The starting design is a nanobody against an antibiotic biosynthesis monooxygenase from Gammaproteobacteria.

Target: MQILEGLEAPYYAVIFSARASADQTDYETTIGRMLELVADMPGFLGVESAHDESGEVVVSYWRDEDAILGWKRHVEHRAAQQRGRAQWYDAYAVRVARVERSYTFFAASG

Starting nanobody: EVQLVESGGGTVQPGGSLRLSCEVSGTDFIILKMGWDRQAPGKQRELVATIDFFGNTKYADSVKGRFAISRDKDKNTVYLEMNNLKPEDTAVYYCDVLFYSRDTGKTERSWGQGTQVTVSS

A model of the two together, with the target as the first chain:
């Protein structure tokens, strides 16, 4: 998993945790489109994700709550979320948090 | 449309090491997953290793602990470090790329022409 660098607190994290359903039709194409769109959203700072066959955790990082609202209101993102509820996920949670402090660590490579 | 350029195959003795690389070129795409398949003579093609857009990796059980996949996002290049090679690793190795095309709005998959890896005493 690639670790984001250079985020200066305070900022916001949107934490999406999901259990995958059996039907993942068109999931990868939709993710590709969302990655294309989110890269240009005002206030988007980056995204980290891990997943396996049972589900996923996706954390997106945002400058402020207005940026989060802008993405939430995006018509294609709303359509992707509706499709996820209907098709890709048996359960999920969304948590919005303000990050007050953060730091990163990278082990020395040889 | 994307082009794949593979390199790094060859012949090595058991216990040896090789490094494969695959450079993906073209425009108007987002790489969702990169990796390597292999096909030994008389066998079905099998997945060896993958790395996704977020850097998450997956390995076939037969290579776990011996092979390491990595990528350079700036160069759109995936690498497979193969250590402690065994005769059963002998196969043609194919670069395997899944990408989202901005032009078509669809996910597409592309394979390289393959590079031979031979492990013999």
């Amino acid at each position: 998993m690639q670790i984001l660098e250079g985020l200066e607190a305070p900022y916001y994290a949107v934490i999406f945790s999901a259990r995958a359903s059996a039907d993942q039709t068109d999931y990868e194409t939709t993710i590709g489109r969302m990655l294309e769109l989110v890269a240009d959203m005002p206030g988007f700072l980056g995204v980290e994700s891990a997943h396996d066959e049972s589900g996923e955790v996706v954390v997106s990082y945002w400058r402020d709550e207005d940026a989060i609202l802008g993405w939430k209101r995006h018509v294609e993102h709303r359509a992707a979320q509706q499709r996820g509820r209907a098709q890709w996920y048996d359960a999920y949670a969304v948590r919005v948090a303000r990050v007050e402090r953060s730091y990163t660590f990278f082990a020395a490579s040889g | 449309e994307v082009q794949l350029v593979e390199s790094g195959g060859g012949t090595v003795q058991p216990g040896g090491s090789l490094r494969l690389s695959c450079e993906v070129s073209g425009t108007d795409f987002i790489i969702l997953k990169m990796g390597w398949d292999r096909q030994a003579p008389g066998k079905q093609r099998e997945l060896v290793a993958t790395i996704d857009f977020f850097g998450n990796t997956k390995y076939a059980d037969s290579v776990k602990g011996r092979f390491a996949i990595s990528r350079d996002k700036d160069k759109n290049t995936v690498y497979l470090e193969m250590n402690n090679l065994k005769p059963e690793d002998t196969a043609v190795y194919y670069c395997d790329v899944l990408f989202y095309s901005r032009d078509t709005g669809k996910t597409e998959r592309s394979w390289g022409q393959g590079t031979q890896v031979t492990v013999s005493s």

Residues are numbered sequentially along each chain, not by an antibody scheme. All structures and outcomes here are computed, so every change in binding is a prediction rather than a measurement.

The nanobody sits across two neighbouring patches. Its CDR1 (I30, L32) and CDR3 (L98, Y100, R102, T107) cover a target helix running through E28 to E36. Its CDR2 (D52 to N56) reaches from helix residue L35 to the target's V47–H51 strand and N-terminal M1 and Q2, with framework R71 also hydrogen bonding to Q2. Each step edits the incumbent, the best design so far, and is compared with it.

## Step 1: F53Y

F53, in CDR2, rests against the target's L35. Adding a hydroxyl is predicted to be neutral, so the incumbent stays. Tyrosine makes the same contact, which suggests that the ring does the work and the hydroxyl adds little.

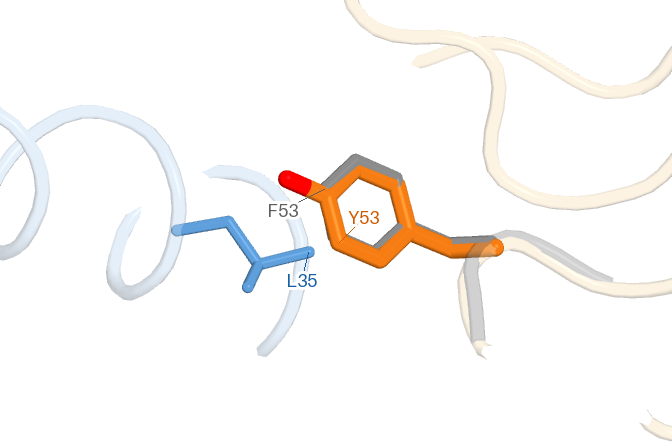
F53Y beside target L35, with the old side chain in gray, the new one in orange and target residues in blue. Each close-up shows one of several predicted models, with close polar atoms joined by dashes; the text follows the consensus of the predictions, so the two can differ.

## Step 2: L32V

CDR1's L32 lies against E28 on the target helix. Valine here is predicted to diminish binding sharply and is dropped. The variant has no reliable pose to inspect, but a shorter side chain, branched next to the backbone, may fail to reach the helix or may reshape the loop.

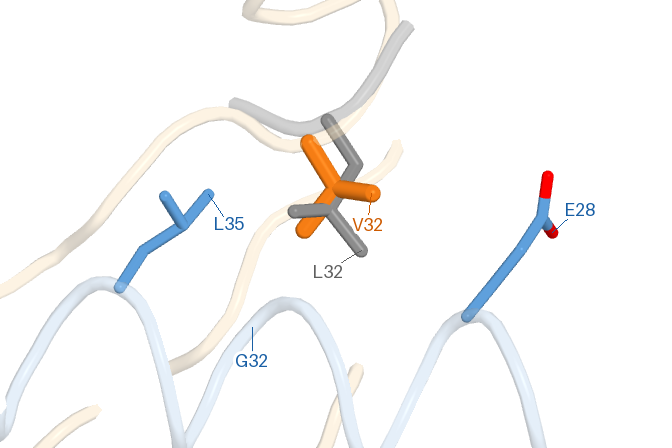
L32V with target E28, G32 and L35.

## Step 3: N56W

N56, in CDR2, hydrogen bonds to the backbone of target S49. Tryptophan is expected to hurt badly, and asparagine stays. Yet W56 keeps that bond and touches the target's M1, S49, A50 and H51, while the binder's F54 gains contact with target E48. The contacts don't explain the loss: touching more of the target need not mean fitting it better.

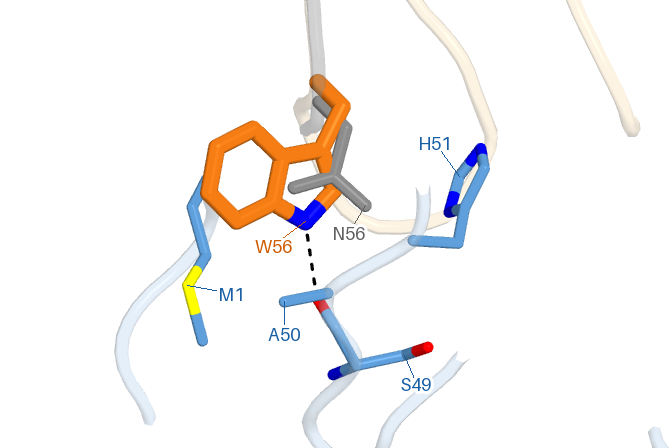
N56W with target M1, S49, A50 and H51.

## Step 4: L98Y

L98, in CDR3, also leans on target E28. The edit is predicted to be deleterious and is not kept. Tyrosine only grazes E28. Elsewhere the binder's L32 loses E28 and its D52 loses a hydrogen bond to target H51, although N56 picks up target M1. The larger ring may be nudging the binder out of position.

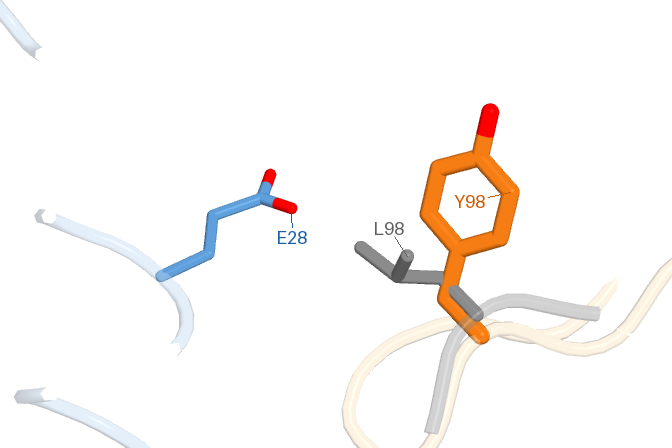
L98Y next to target E28.

## Step 5: K33R/R102K

The binder's K33, in CDR1, hardly reaches target E28, while R102, in CDR3, lies against target E36 and forms a salt bridge with it. Together the edits are predicted to boost binding, and this becomes the incumbent.

The binder's new R33 forms a salt bridge with E28. K102 still touches E36 but without the bridge, and the binder's D52 loses its bond to target H51. Arginine's longer reach toward E28 is a plausible source of the gain, but neither edit is tested alone.

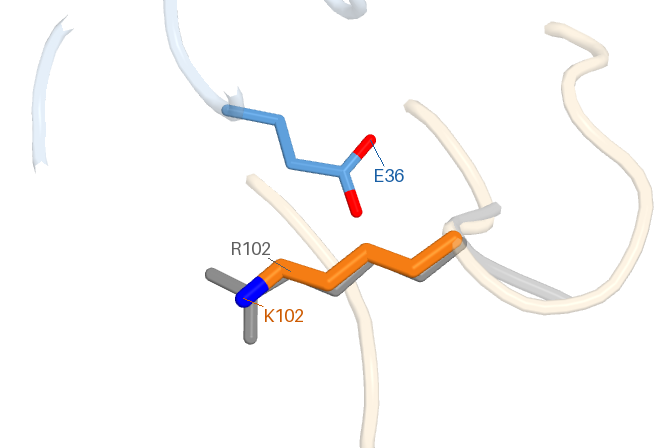
R102K beside target E36.

## Step 6: L98P

In the new incumbent, L98 makes only light contact with target E28. Proline is predicted to be strongly deleterious and is discarded. P98 has no persistent target contact, and the binder's R71 loses its bond to target Q2. Since so little direct contact is at stake, the likelier cost is structural: proline removes a backbone NH and constrains the base of CDR3.

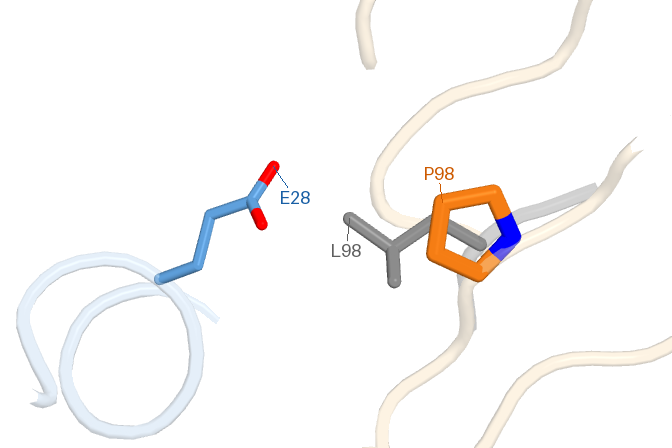
L98P next to target E28.

## Step 7: T107A

CDR3's T107 hydrogen bonds to target T29. Trimming it to alanine is expected to help, and the edit is carried forward. A107 nestles against the target's E28 and T29 and bonds to T29 through its own backbone. A small side chain probably lets the loop settle closer to the helix, making the hydroxyl unnecessary.

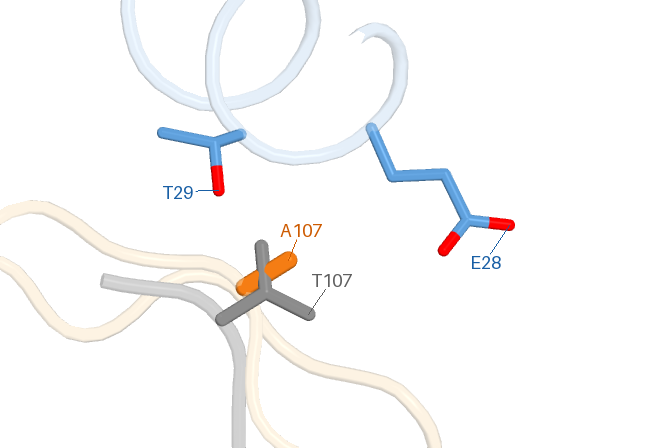
T107A with target E28 and T29.

## Step 8: F54W/K106R

F54, in CDR2, covers the target's V47, E48 and S49 and shares a backbone hydrogen bond with target Q2. K106, in CDR3, just brushes target T29. The pair is predicted to diminish binding, so neither edit is kept.

W54 retains the backbone bond but trades target V47 for I31, while R106 remains marginal. The indole may fit the strand less well than the phenyl ring, though the two edits cannot be separated.

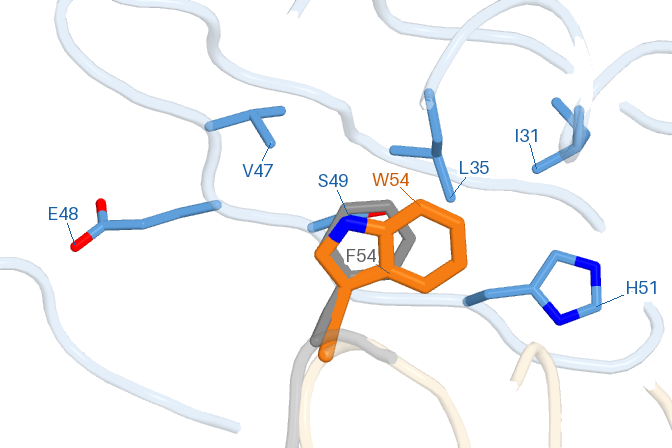
F54W among target I31, L35, V47, E48, S49 and H51.

## Step 9: Y100P

CDR3's Y100 lies over the target's G32, R33 and E36 and hydrogen bonds to E36. With proline, a large loss of binding is predicted, and the incumbent stands. No dependable pose emerges. Target G32 has no side chain, leaving a flat spot that suits an aromatic ring. Proline probably forfeits that fit and the hydrogen bond, and may bend the loop too.

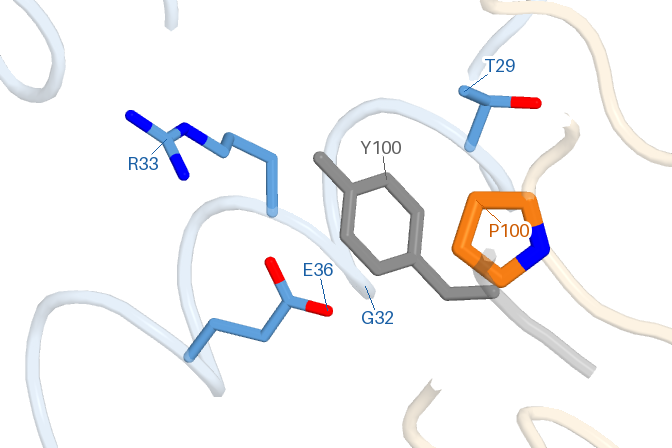
Y100P with target T29, G32, R33 and E36.

## Step 10: N56Y/A107N

The binder's N56 now touches target M1 as well as bonding to the S49 backbone, and its A107 sits against target E28 and T29. This pair is expected to hurt severely and is set aside. The variant cannot be placed with confidence. Both patches receive a larger side chain, so crowding at either could be responsible.

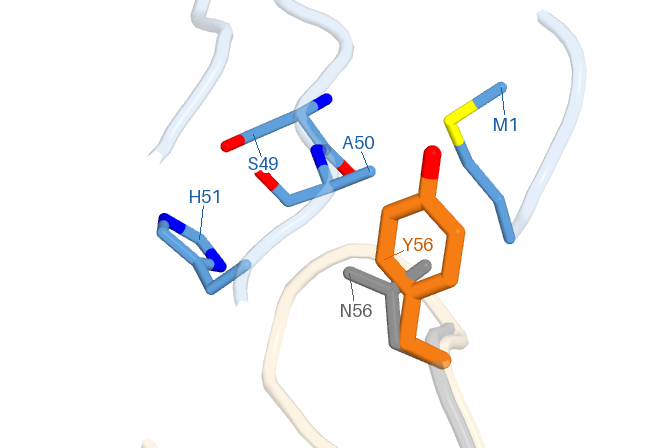
N56Y laid onto the earlier design's pose, with target M1, S49, A50 and H51.

## Step 11: G55H

G55, in CDR2, makes a backbone-to-backbone hydrogen bond with target M1. Histidine is predicted to be neutral, and glycine is retained. H55 preserves the bond and adds contact with the target's M1 and Q2, but the binder's R71 loses its bond to Q2. Gain and loss may simply cancel.

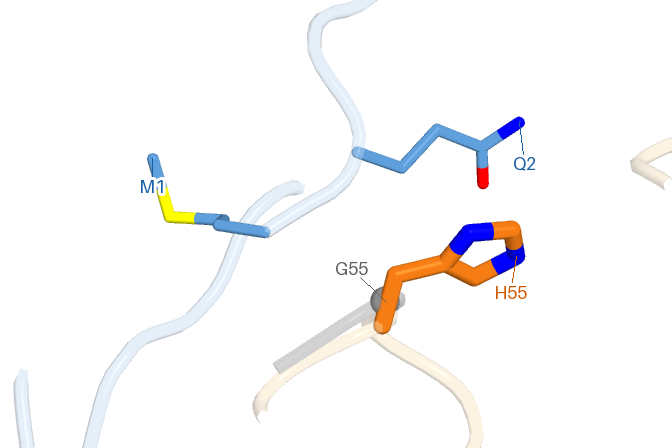
G55H beside target M1 and Q2.

## Step 12: N56S/A107E

These edits replace the binder's asparagine at target M1 and S49, and its alanine at target E28 and T29. They are predicted to diminish binding greatly and are dropped. Again there is no trustworthy pose. Serine may be too short to reach the strand, and glutamate would put a negative charge beside E28, but the blame cannot be apportioned.

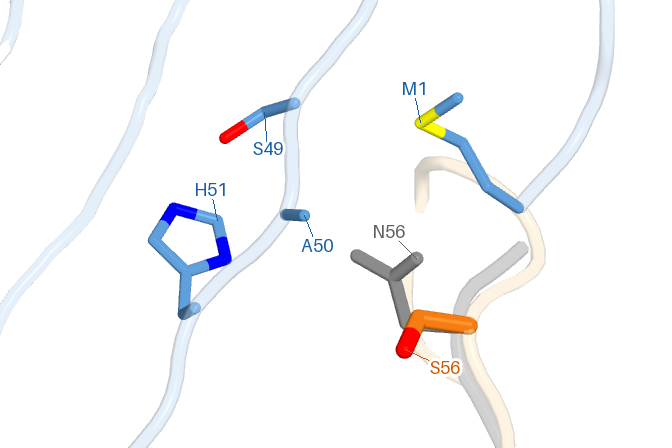
N56S laid onto the earlier design's pose, with target M1, S49, A50 and H51.

## Step 13: N56W

Tryptophan returns on the current incumbent, where N56 contacts target M1 and the S49 backbone. It is predicted to be deleterious, though by a smaller margin than in step 3, and is not adopted. W56 touches target M1 and H51 but lacks the S49 bond, while the binder's K73 gains a bond to target Q2.

The S49 bond survived in step 3, so its loss cannot explain both results. A compact polar residue may just suit this strand edge better than a bulky ring.

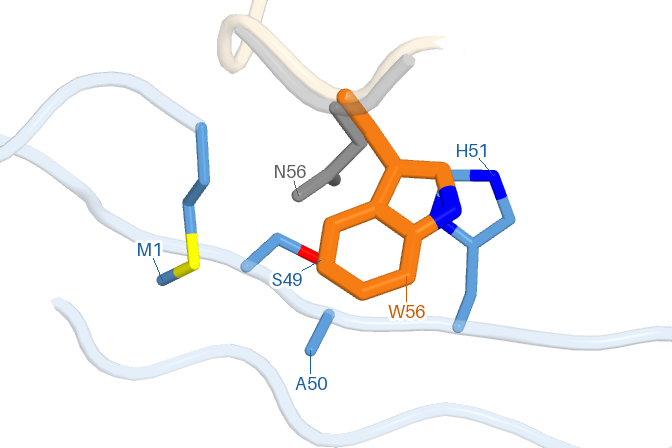
N56W with target M1, S49, A50 and H51.

## Step 14: N56T/A107Y

The binder again gives up N56's contacts with target M1 and S49 and A107's close fit against target E28 and T29. The combination is expected to hurt heavily, leaving the incumbent in place. No pose is convincing. Tyrosine may be too large for a spot where alanine outperforms threonine, although the edit at 56 could also contribute.

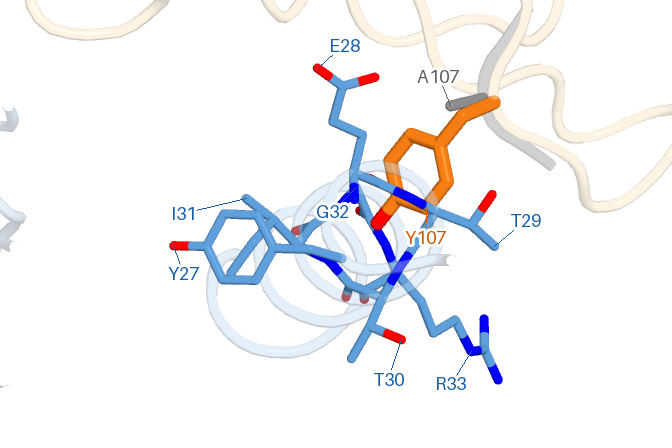
A107Y laid onto the earlier design's pose, with target residues Y27 through R33.

## Step 15: D52H/N56L

D52, in CDR2, now only skims target H51, while N56 holds target M1 and the S49 backbone. The prediction is strongly deleterious, and both edits are discarded.

H52 finds no lasting partner, and L56 touches only target H51. The binder also loses the salt bridge from its R33 to target E28 and the bond from its R71 to target Q2. Leucine has no amide to offer the strand, and losses at both patches suggest that the whole binder shifts.

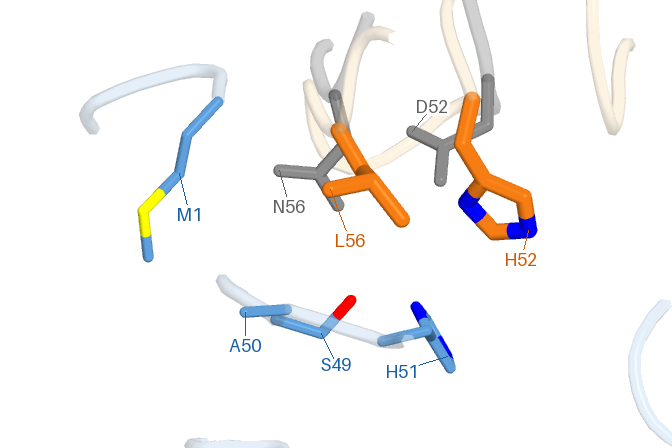
D52H/N56L with target M1, S49, A50 and H51.

## Step 16: D52H/G55L

Here the binder's D52, lightly touching target H51, changes along with G55, whose backbone bonds to target M1. The pair is predicted to diminish binding substantially and is not carried forward.

H52 now rests on target H51 and L55 on target M1 and Q2, but the backbone bond to M1 disappears. The binder's N56 also loses M1, and its R71 loses Q2. New side-chain contacts apparently fail to make up for disturbing the N-terminal pairing. D52H features in both this step and the last, but is never isolated.

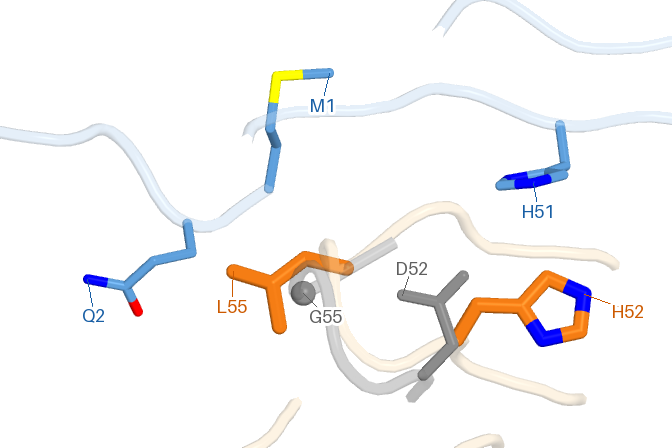
D52H/G55L with target M1, Q2 and H51.

## Step 17: Y100T/K106P

In CDR3, Y100 covers the target's G32, R33 and E36, and K106 scarcely meets target T29. Together the edits are expected to hurt a great deal, so the incumbent remains. The variant yields no reliable pose. Losing the ring would be consistent with step 9, though a proline just before the binder's A107 could also distort the loop.

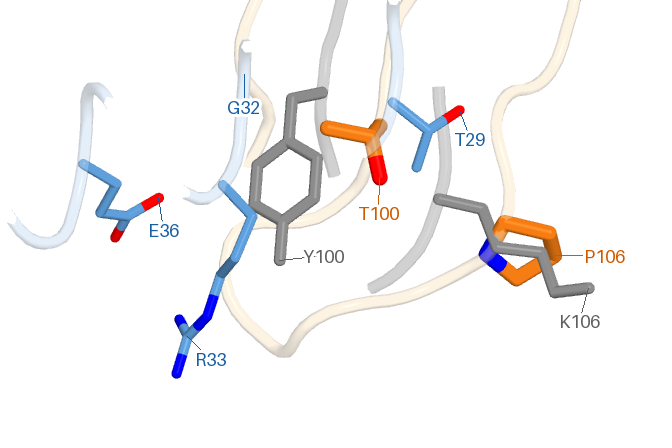
Y100T/K106P with target T29, G32, R33 and E36.

## The resulting design

The best design overall carries K33R/R102K/T107A. It is predicted to bind far better than the start, with a confidently modelled interface.

Final nanobody: EVQLVESGGGTVQPGGSLRLSCEVSGTDFIILRMGWDRQAPGKQRELVATIDFFGNTKYADSVKGRFAISRDKDKNTVYLEMNNLKPEDTAVYYCDVLFYSKDTGKAERSWGQGTQVTVSS

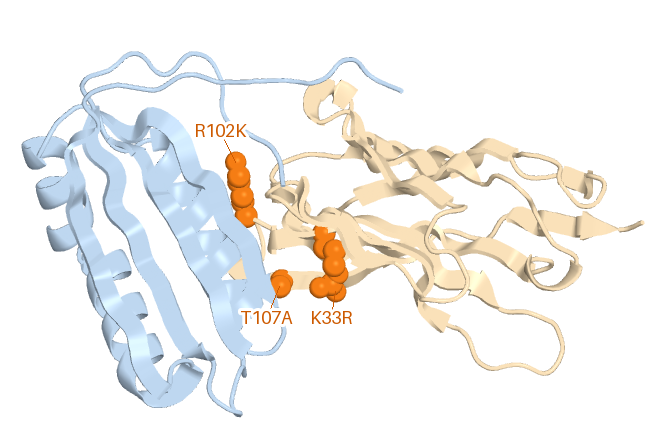
The whole final complex, with the target in pale blue, the binder in pale orange and the side chains that differ from the start as orange spheres.

## What this target wants

Along the target helix, the predictions favor tyrosine at binder position 100 over G32, R33 and E36, leucines at 32 and 98 beside E28, and a small residue at 107 against E28 and T29. They also favor arginine at binder position 33 together with lysine at 102, facing the acidic E28 and E36. The binder's I30, never varied, adds nonpolar contact with target L35 and E36.

In CDR2, they favor an aromatic ring at 53 against target L35, phenylalanine at 54 on the strand, and asparagine at 56 by the S49 backbone. The backbone bonds from binder positions 54 and 55 to target Q2 and M1 look worth preserving, with glycine or histidine acceptable at 55.

The predictions disfavor proline at binder positions 98 and 100, tyrosine at 98, valine at 32 and tryptophan at 56. Larger residues at 107, histidine at 52 and tryptophan at 54 also look unpromising, though they appear only alongside other edits. Throughout, a close fit fares better than added bulk.